Mutations in an antibody Fv modelled against a Bradyrhizobium winged helix protein

The target is a winged helix DNA-binding domain-containing protein from Bradyrhizobium.

Target sequence: MTDNTAPFAHLGLERAIALRWTLRDIKAKRLKLSPVSAGDLNILTELGLIEMRDDVPVLTNAGHAVLD

Starting Fv, numbered sequentially along each chain: VH: EVQLVQSGGGLVKPGGSLRLSCAASGITSSNPSMSWVRQAPGKGLEWVSVIYSSGNTYYADSVKGRFTISRDNSKNTLYLQMNSLRAEDTAVYYCARRGDPYNIFNGFAYWGQGTLVTVSS VL: DIQMTQSPSSLSASVGDRVTITCRASQSIESFLNWYQQKPGKAPKLLIYAASTLQSGVPSRFSGSGSETEFTLTISSLHPDDFATYYCQQYLSPSSRTFGQGTKVEIK

Structure prediction before any mutation:
């Protein structure tokens, strides 16, 4: 898998993998059982991969693209 | 070195409108989030709004529906459109940016010089 | 909304004194807390982020501690340049920031 890591280019591999799992949890709406940390919310929002709607994170188009 | 230079402001009557500008200079390879923070005379700091690289925006309840944050990336300029101004909006308005956008814990390391907005009958 | 309450609102101190300022959050903010210094007519200056990390160029006499709901800014030995107003700020959620009301440190 040739992973385009441009959104995570400044991060280590383990952190990038963890953030992709967080995006999957957000996409699948698994947040009751797998709450998103404030750190992940902040970096994913700064990177333009999620947005907050009524205090609930949702993926942006760029966030969906990272998982494709 | 990042510098934030503000313009706009002035005296306006209640119900009026103003647009504030904040021009960023210096070398950057990213599109960091930008915020507005205000300070009424003799009072503390109040966060007003943020715009992220995604284009998404958030507002303090005190300004929701009246203020609009935006930016023009081709000019490296942040804007605050303020409509339906009230006396309680009188403040010095600062633009602010985080020091390292990829360090999620970083605070506002870069600030504009401040622009006074006076809303008075 | 997360409310931030600083204490004291003001204090008087002499050069060389140890100064301690407290900030309390109405709910846990983990370690998502910044400290700023502001002098009259100037923009705020970032001192500490992530509750305890010193910003580059800030003297080591400044330190921060705490987590969850209670945080402390300490100036180990006050310098003339430290007479200013200090603000804490929470940034737990990307959609909201809240400052404390400020603490003015004045010369005794």
């Amino acid at each position: 898998m040739t992973d385009n890591t441009a959104p995570f280019a400044h991060l280590g591999l383990e952190r990038a993998i963890a953030l992709r799992w967080t995006l999957r949890d957000i996409k699948a709406k698994r947040l009751k059982l797998s709450p998103v940390s404030a750190g992940d919310l902040n970096i994913l929002t700064e990177l333009g991969l999620i947005e907050m709607r009524d205090d609930v994170p949702v993926l942006t188009n760029a966030g969906h693209a990272v998982l494709d | 070195e990042v510098q934030l230079v503000q313009s706009g402001g002035g005296l306006v009557k209640p119900g009026g409108s103003l647009r504030l500008s904040c021009a960023a200079s210096g070398i950057t390879s990213s599109n960091p989030s930008m915020s507005w923070v205000r300070q009424a005379p003799g009072k503390g700091l109040e966060w007003v709004s943020v715009i992220y690289s995604s284009g998404n925006t958030y507002y303090a309840d005190s300004v929701k529906g009246r203020f609009t944050i935006s930016r023009d990336n081709s000019k490296n300029t942040l804007y605050l459109q303020m409509n339906s101004l009230r006396a309680e909006d009188t403040a010095v308005y600062y633009c602010a940016r985080r020091g390292d956008p990829y360090n999620i814990f970083n605070g506002f390391a870069y600030w504009g010089q401040g622009t006074l907005v006076t809303v008075s009958s | 909304d997360i409310q931030m309450t600083q204490s004291p609102s003001s204090l008087s101190a002499s050069v060389g004194d140890r100064v301690t300022i407290t900030c309390r959050a109405s709910q846990s903010i983990e370690s998502f807390l910044n400290w700023y210094q502001q002098k009259p007519g100037k923009a705020p200056k970032l001192l500490i982020y992530a509750a305890s990390t010193l910003q580059s160029g800030v003297p080591s006499r400044f330190s921060g501690s705490g987590s969850e709901t209670e945080f402390t800014l300490t100036i180990s030995s006050l310098h003339p340049d430290d007479f200013a107003t200090y603000y804490c700020q929470q940034y737990l959620s990307p959609s909201s920031r809240t400052f404390g009301q400020g603490t003015k440190v004045e010369i005794k």

All structures and binding outcomes described here come from prediction, and none has been measured.

Candidate 1, heavy S33R, ranks lower than the starting design, which remains the reference. Ser33 in CDR-H1 hydrogen bonds to Glu46 on a target helix, and arginine replaces this with packing and a salt bridge. Although new contacts appear at target Asn42 and Ile43, heavy Ser53, Ser54 and Tyr102 lose theirs with target Glu46, Gly48 and His10, respectively. The charge is complementary, but the long side chain may disturb the neighboring loops.

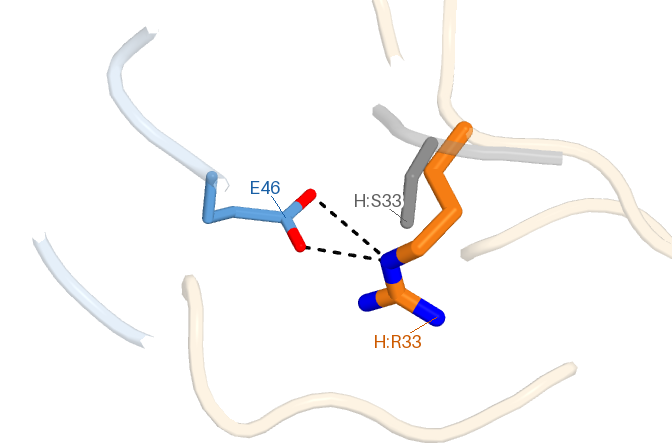
Heavy S33R beside target Glu46, with the old side chain in gray, the new one in orange and target residues in blue. Only one of the repeated predictions is pictured each time, with dashes for its possible hydrogen bonds; some don't hold up in repeat predictions, and the text doesn't count them.

Candidate 2 carries light P94I, and its predicted binding is stronger. Pro94 in CDR-L3 lies against target Leu41, Asn42, Thr45 and Met52, whereas isoleucine rests on Thr45 and Met52 in a shifted pose. Heavy Asn56 moves its hydrogen bond from target Glu51 to the Met52 backbone, and heavy Ile104 and Phe105 reach target Leu47 and Ile43, while heavy Ser53 and Ser54 lose contacts. The gain may come from better seating of nonpolar groups across the interface. This design becomes the reference.

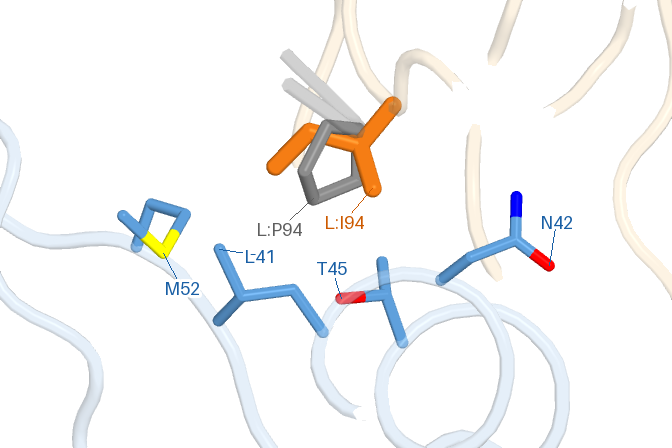
Light P94I with target Leu41, Asn42, Thr45 and Met52.

With heavy S33A, candidate 3 ranks level with the reference and is not adopted. Alanine lacks the hydroxyl that bonds to target Glu46 and only grazes that residue. The bond appears dispensable, and the arginine result suggests that small size matters more here.

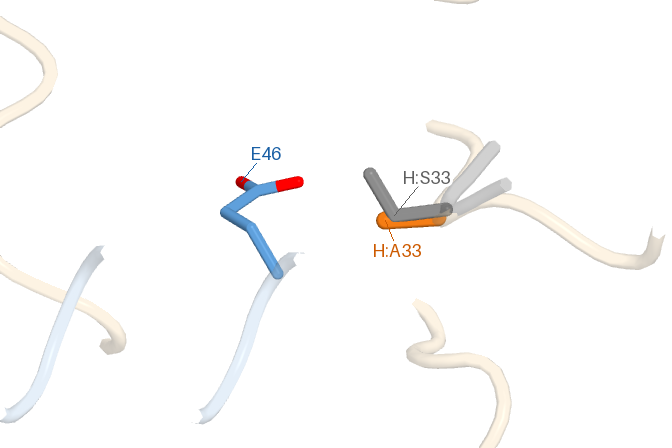
Heavy S33A next to target Glu46.

Heavy Y102F + light F32L, candidate 4, is computed to be unfavorable. In CDR-H3, position 102 exchanges a backbone hydrogen bond to target His10 for packing. In CDR-L1, Phe32 covers target Gly39 and Asn42, but leucine just brushes Asn42. Heavy Asn56 also loses its bond to target Met52. A flat ring probably suits the helix surface exposed at glycine, though the two mutations cannot be separated. Neither is kept.

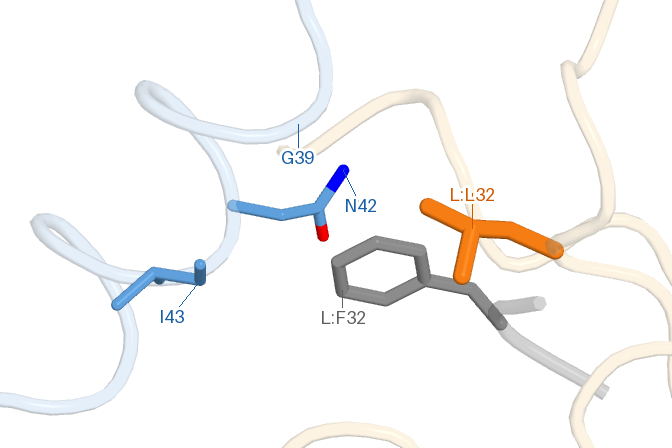
Light F32L with target Gly39, Asn42 and Ile43.

Candidate 5, heavy I104P + light L92I, ranks higher and becomes the reference. Proline in CDR-H3 keeps isoleucine's packing on target Ile43 and Leu47 but leaves Glu46. Light Ile92 retains the contact with target Ala38 and the backbone bond to Asn42, and adds Gly39. Heavy Asp100 and Asn103 now engage His10 in a target loop, and heavy Asn56 shifts its packing from target Glu51 to Met52. Proline may hold CDR-H3 in a useful shape, but this comparison cannot divide the credit.

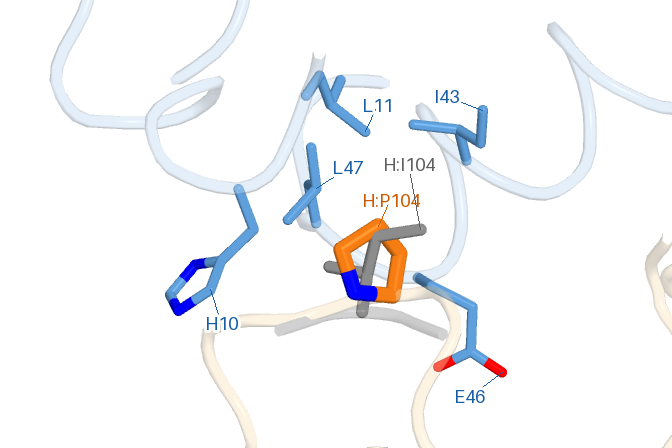
Heavy I104P among target His10, Leu11, Ile43, Glu46 and Leu47.

For candidate 6, heavy Y52H + heavy Y102G + light Y91S, predicted binding is stronger. His52 in CDR-H2 keeps tyrosine's contact with target Thr45 but not with Glu46. Heavy Gly102 and light Ser91 preserve the backbone hydrogen bonds to target His10 and Asn42, which need no aromatic ring. Light Arg97 gains a hydrogen bond to Asn42. Trimming three large side chains may relieve crowding, although no single mutation is isolated. All three pass into the new reference.

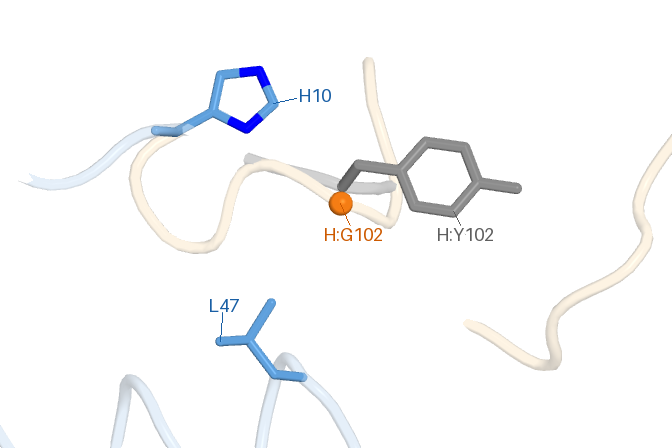
Heavy Y102G near target His10 and Leu47.

Candidate 7 introduces heavy F105Y, which is computed to be neutral and is not retained. Phe105 in CDR-H3 sits against target Leu11 and Ile43. Tyrosine keeps Leu11, gives up Ile43 and hydrogen bonds to target Arg15, so the polar gain plausibly offsets the lost hydrophobic contact.

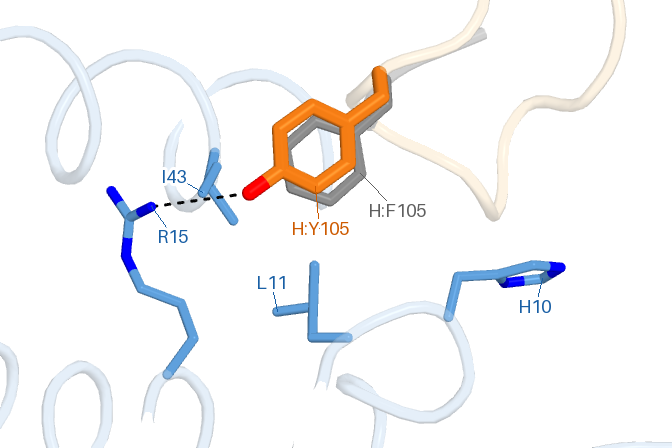
Heavy F105Y with target His10, Leu11, Arg15 and Ile43.

Candidate 8, light I94P + light R97I, ranks far lower and is discarded. In the reference, Ile94 spans target Leu41, Asn42, Thr45 and Met52, while Arg97 hydrogen bonds to Asn42 and forms a salt bridge with Glu46. The mutant cannot be placed reliably on the target. Isoleucine can supply neither of arginine's polar interactions, and the return to proline undoes an earlier gain, so both mutations may contribute.

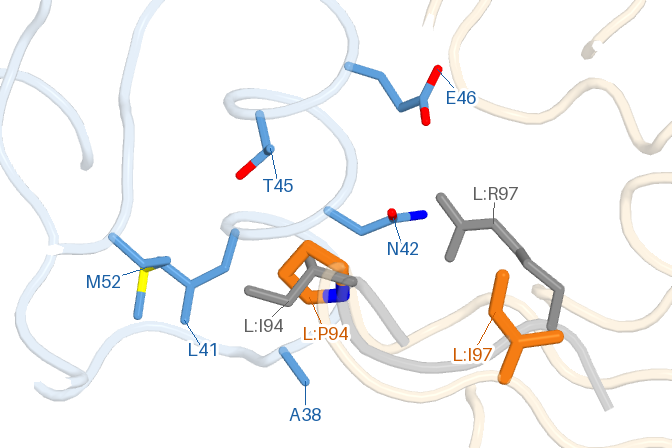
Light I94P + light R97I with target Ala38, Leu41, Asn42, Thr45, Glu46 and Met52.

Heavy H52Y + light I92D gives candidate 9 much weaker predicted binding, and the reference stands. Tyrosine regains target Glu46 alongside Thr45, but light Ile94 loses Thr45. Aspartate makes only a glancing contact with target Ala38, where Ile92 covers both Ala38 and Gly39. A carboxylate is likely a poor match for this nonpolar patch, and the larger ring at heavy 52 may also crowd light Ile94.

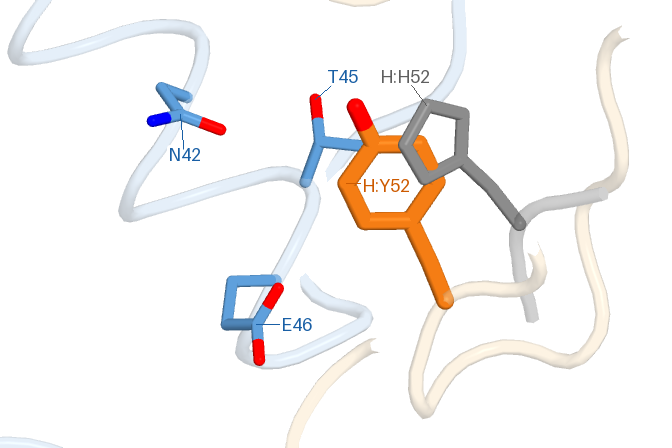
Heavy H52Y beside target Asn42, Thr45 and Glu46.

In candidate 10, heavy P101G + light F32L is computed to be strongly unfavorable. Pro101 only skims target Glu46 and Leu47, and glycine makes no lasting contact. Leucine again falls short, leaving the Gly39 and Ile43 surface that Phe32 covers and scarcely reaching target Asn42. Besides this lost packing, consecutive glycines at heavy 101 and 102 could make CDR-H3 too flexible. The pair is set aside.

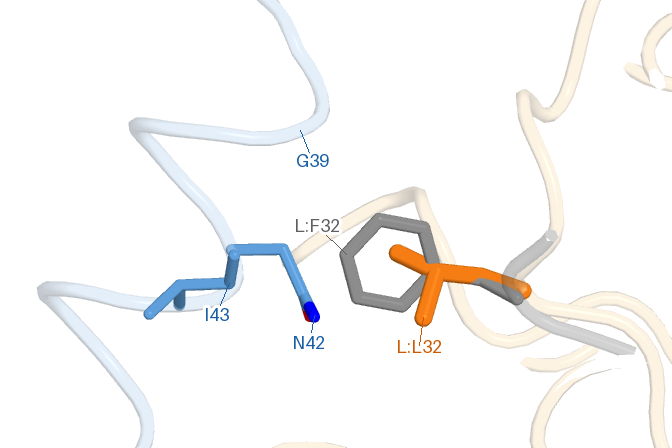
Light F32L against target Gly39, Asn42 and Ile43.

Candidate 11, heavy N56G + heavy Y58L, also ranks much lower and is dropped. Asn56 packs against Met52 on a target strand and hydrogen bonds to its backbone, while Tyr58 touches it lightly. Neither replacement holds a contact. The CDR-H2 loop thus loses its grip on Met52, probably in part because glycine has no amide side chain to offer the backbone.

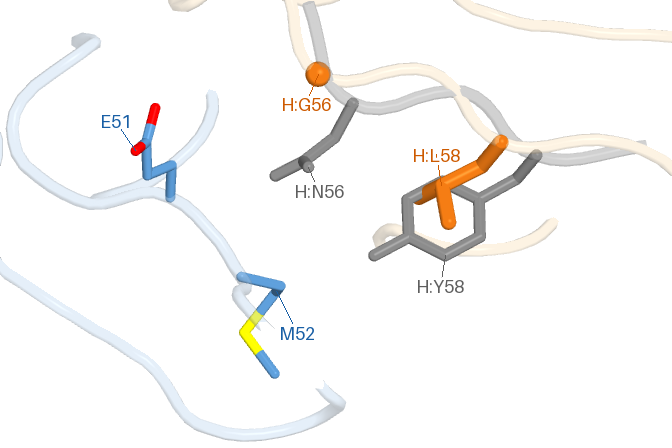
Heavy N56G + heavy Y58L near target Glu51 and Met52.

Candidate 12 carries the reversion heavy P104I and ranks lower, so proline stays. Isoleucine touches target Leu11 as well as Ile43 and Leu47, and light Glu30 gains a bond to the target Gly39 backbone, but heavy Asn103 loses target His10. This single mutation shows that proline is preferred in the current design despite its narrower reach, perhaps because it constrains the loop.

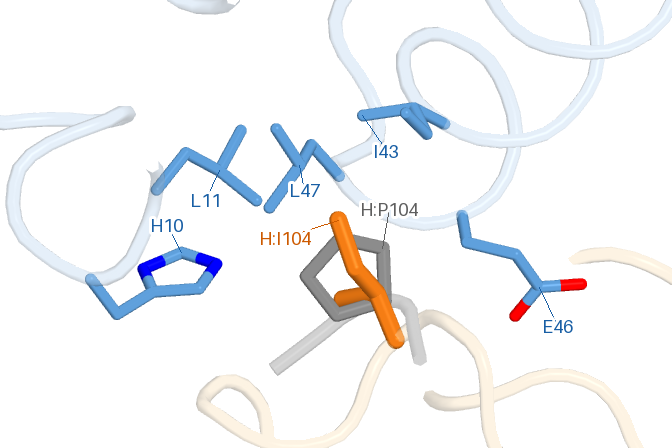
Heavy P104I with target His10, Leu11, Ile43, Glu46 and Leu47.

Predicted binding is essentially unchanged for candidate 13, heavy S54K, which is not carried forward. Serine in CDR-H2 contacts target Glu51, and lysine extends to Thr60 as well. No salt bridge with Glu51 appears, which may explain why the added charge brings no benefit.

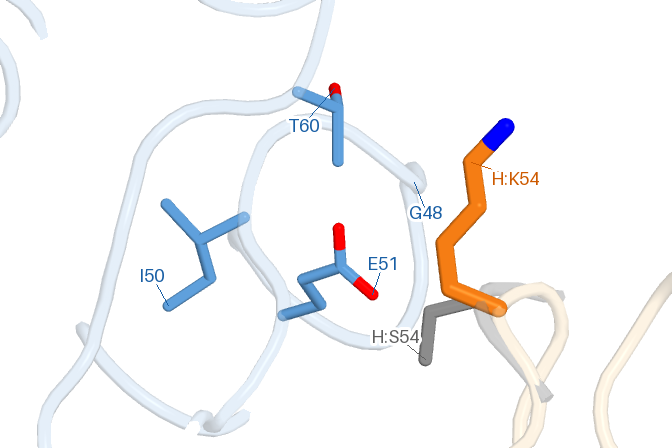
Heavy S54K near target Gly48, Ile50, Glu51 and Thr60.

Candidate 14, heavy Y58E + heavy N103W, is computed to be highly unfavorable and is not kept. Glutamate loses tyrosine's light touch on target Met52. Tryptophan retains asparagine's packing on target His10 and adds a backbone bond to it and packing on Leu11. Light Glu30 and Ile92 gain hydrogen bonds, yet heavy Asn56, Arg98 and Phe105 lose packing on target Met52, Glu46 and Leu11, respectively. The indole may displace Phe105, and the new acid may be unwelcome near target Glu51.

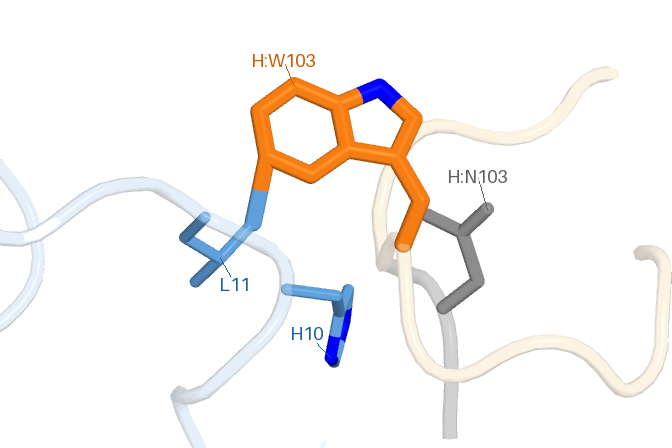
Heavy N103W beside target His10 and Leu11.

With heavy F105Y + light S93G + light I94K, candidate 15 falls far below the reference in the ranking and is rejected. The pose changes and none of the three positions keeps a stable contact, so the packing of heavy Phe105 and light Ile94 disappears, along with the marginal contact of light Ser93 with target Asn42. Because F105Y alone is neutral, suspicion falls on the light chain pair, particularly a charged lysine facing target Leu41 and Met52.

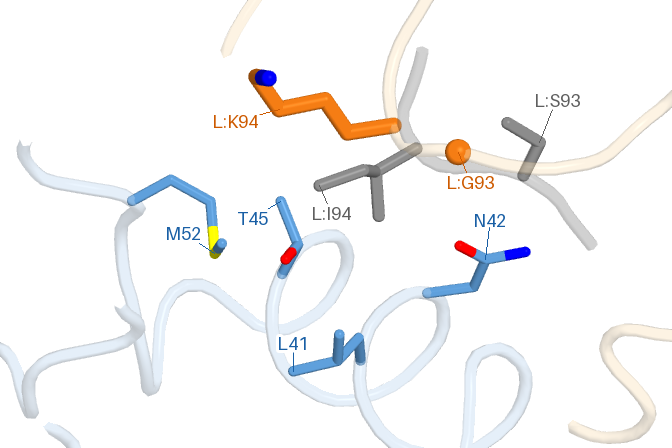
Light I94K + light S93G with target Leu41, Asn42, Thr45 and Met52.

Predicted binding is far weaker for candidate 16, heavy D100E + light F32S, leaving the reference in place. Glutamate keeps aspartate's charge but loses its hydrogen bond to target His10, suggesting that length matters. Serine leaves target Gly39 and Ile43 and only grazes Asn42, and heavy Phe105 also loses Ile43. Either the missing bond or the uncovered helix surface could account for the drop.

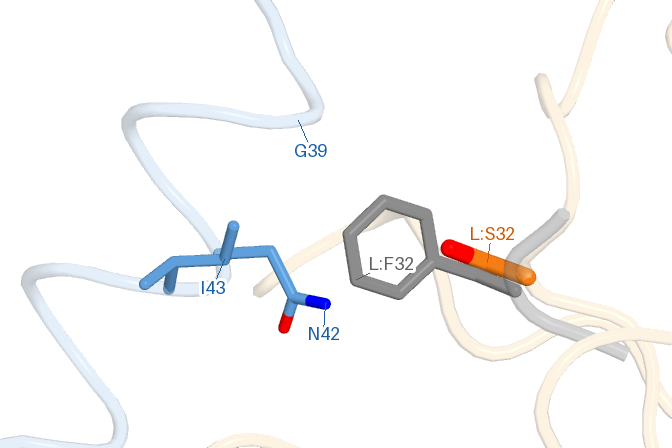
Light F32S with target Gly39, Asn42 and Ile43.

Candidate 17, light F32Y, ranks lower, and phenylalanine is retained. Tyrosine stays on target Gly39 and bonds to its backbone but no longer packs against Ile43. The salt bridge from light Glu30 to target Arg15 and the backbone bond from light Ser91 to target Asn42 are also lost. Accommodating the hydroxyl appears to cost more than its hydrogen bond returns.

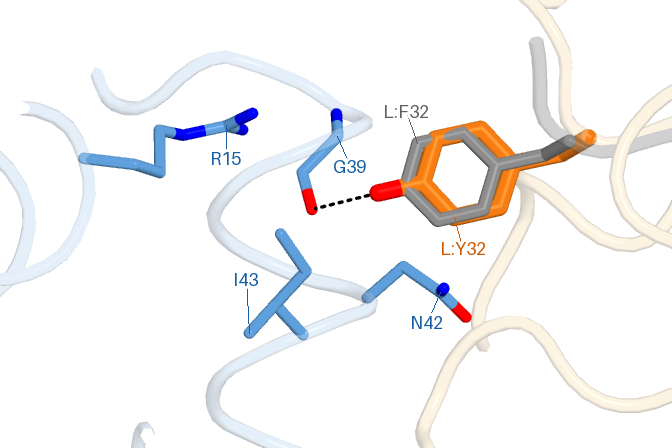
Light F32Y among target Arg15, Gly39, Asn42 and Ile43.

Heavy F105I + light S93D, candidate 18, is computed to make little difference and is not adopted. Isoleucine keeps target Leu11 but not Ile43, and aspartate gives up serine's faint contact with target Asn42. As with F105Y alone, contact with Leu11 may be sufficient at heavy 105.

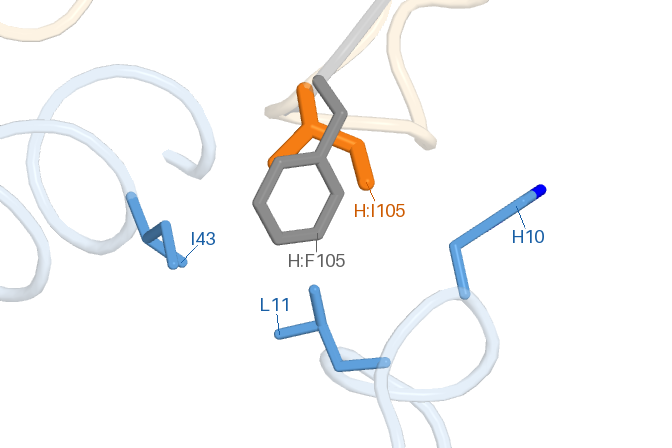
Heavy F105I with target His10, Leu11 and Ile43.

The best design overall is candidate 6, which ranks far higher than the start and has a confidently predicted interface. It carries heavy Y52H + Y102G + I104P and light Y91S + L92I + P94I.

Final sequence: VH: EVQLVQSGGGLVKPGGSLRLSCAASGITSSNPSMSWVRQAPGKGLEWVSVIHSSGNTYYADSVKGRFTISRDNSKNTLYLQMNSLRAEDTAVYYCARRGDPGNPFNGFAYWGQGTLVTVSS VL: DIQMTQSPSSLSASVGDRVTITCRASQSIESFLNWYQQKPGKAPKLLIYAASTLQSGVPSRFSGSGSETEFTLTISSLHPDDFATYYCQQSISISSRTFGQGTKVEIK

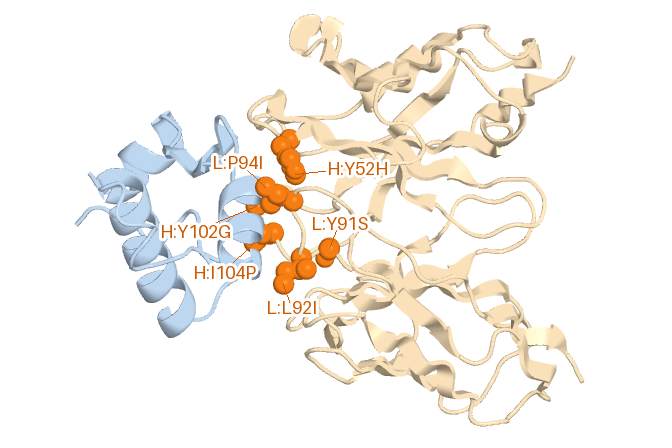
The whole final complex, with the target in pale blue, the binder in pale orange and the side chains that differ from the start as orange spheres.

The predictions favor nonpolar coverage of the target helix from Ala38 to Leu47: isoleucine at light 92 over Ala38 and Gly39, phenylalanine at light 32 over Gly39 and Ile43, proline at heavy 104 over Ile43 and Leu47, and isoleucine at light 94 reaching from the helix to Met52. Single mutations support the choices at light 32, light 94 and heavy 104.

The favored polar contacts rest mostly on evidence from combined mutations. Light Arg97 and heavy Arg98 pair with target Glu46, light Arg97 and the light Ser91 backbone bond to Asn42, and light Glu30 pairs with Arg15. Heavy Asn56 holds the target Met52 backbone, while heavy Asp100, Gly102 and Asn103 surround His10. Side chains smaller than tyrosine at heavy 52, heavy 102 and light 91 are favored as a group. Heavy 33 tolerates alanine, heavy 54 lysine, and heavy 105 tyrosine or isoleucine.

The predictions argue against arginine at heavy 33 and against a smaller or hydroxylated side chain at light 32. Less directly, they disfavor charges at light 92 and 94 and the removal of light Arg97 or heavy Asn56. An added hydrogen bond or salt bridge is not favored when it comes at the expense of neighboring contacts.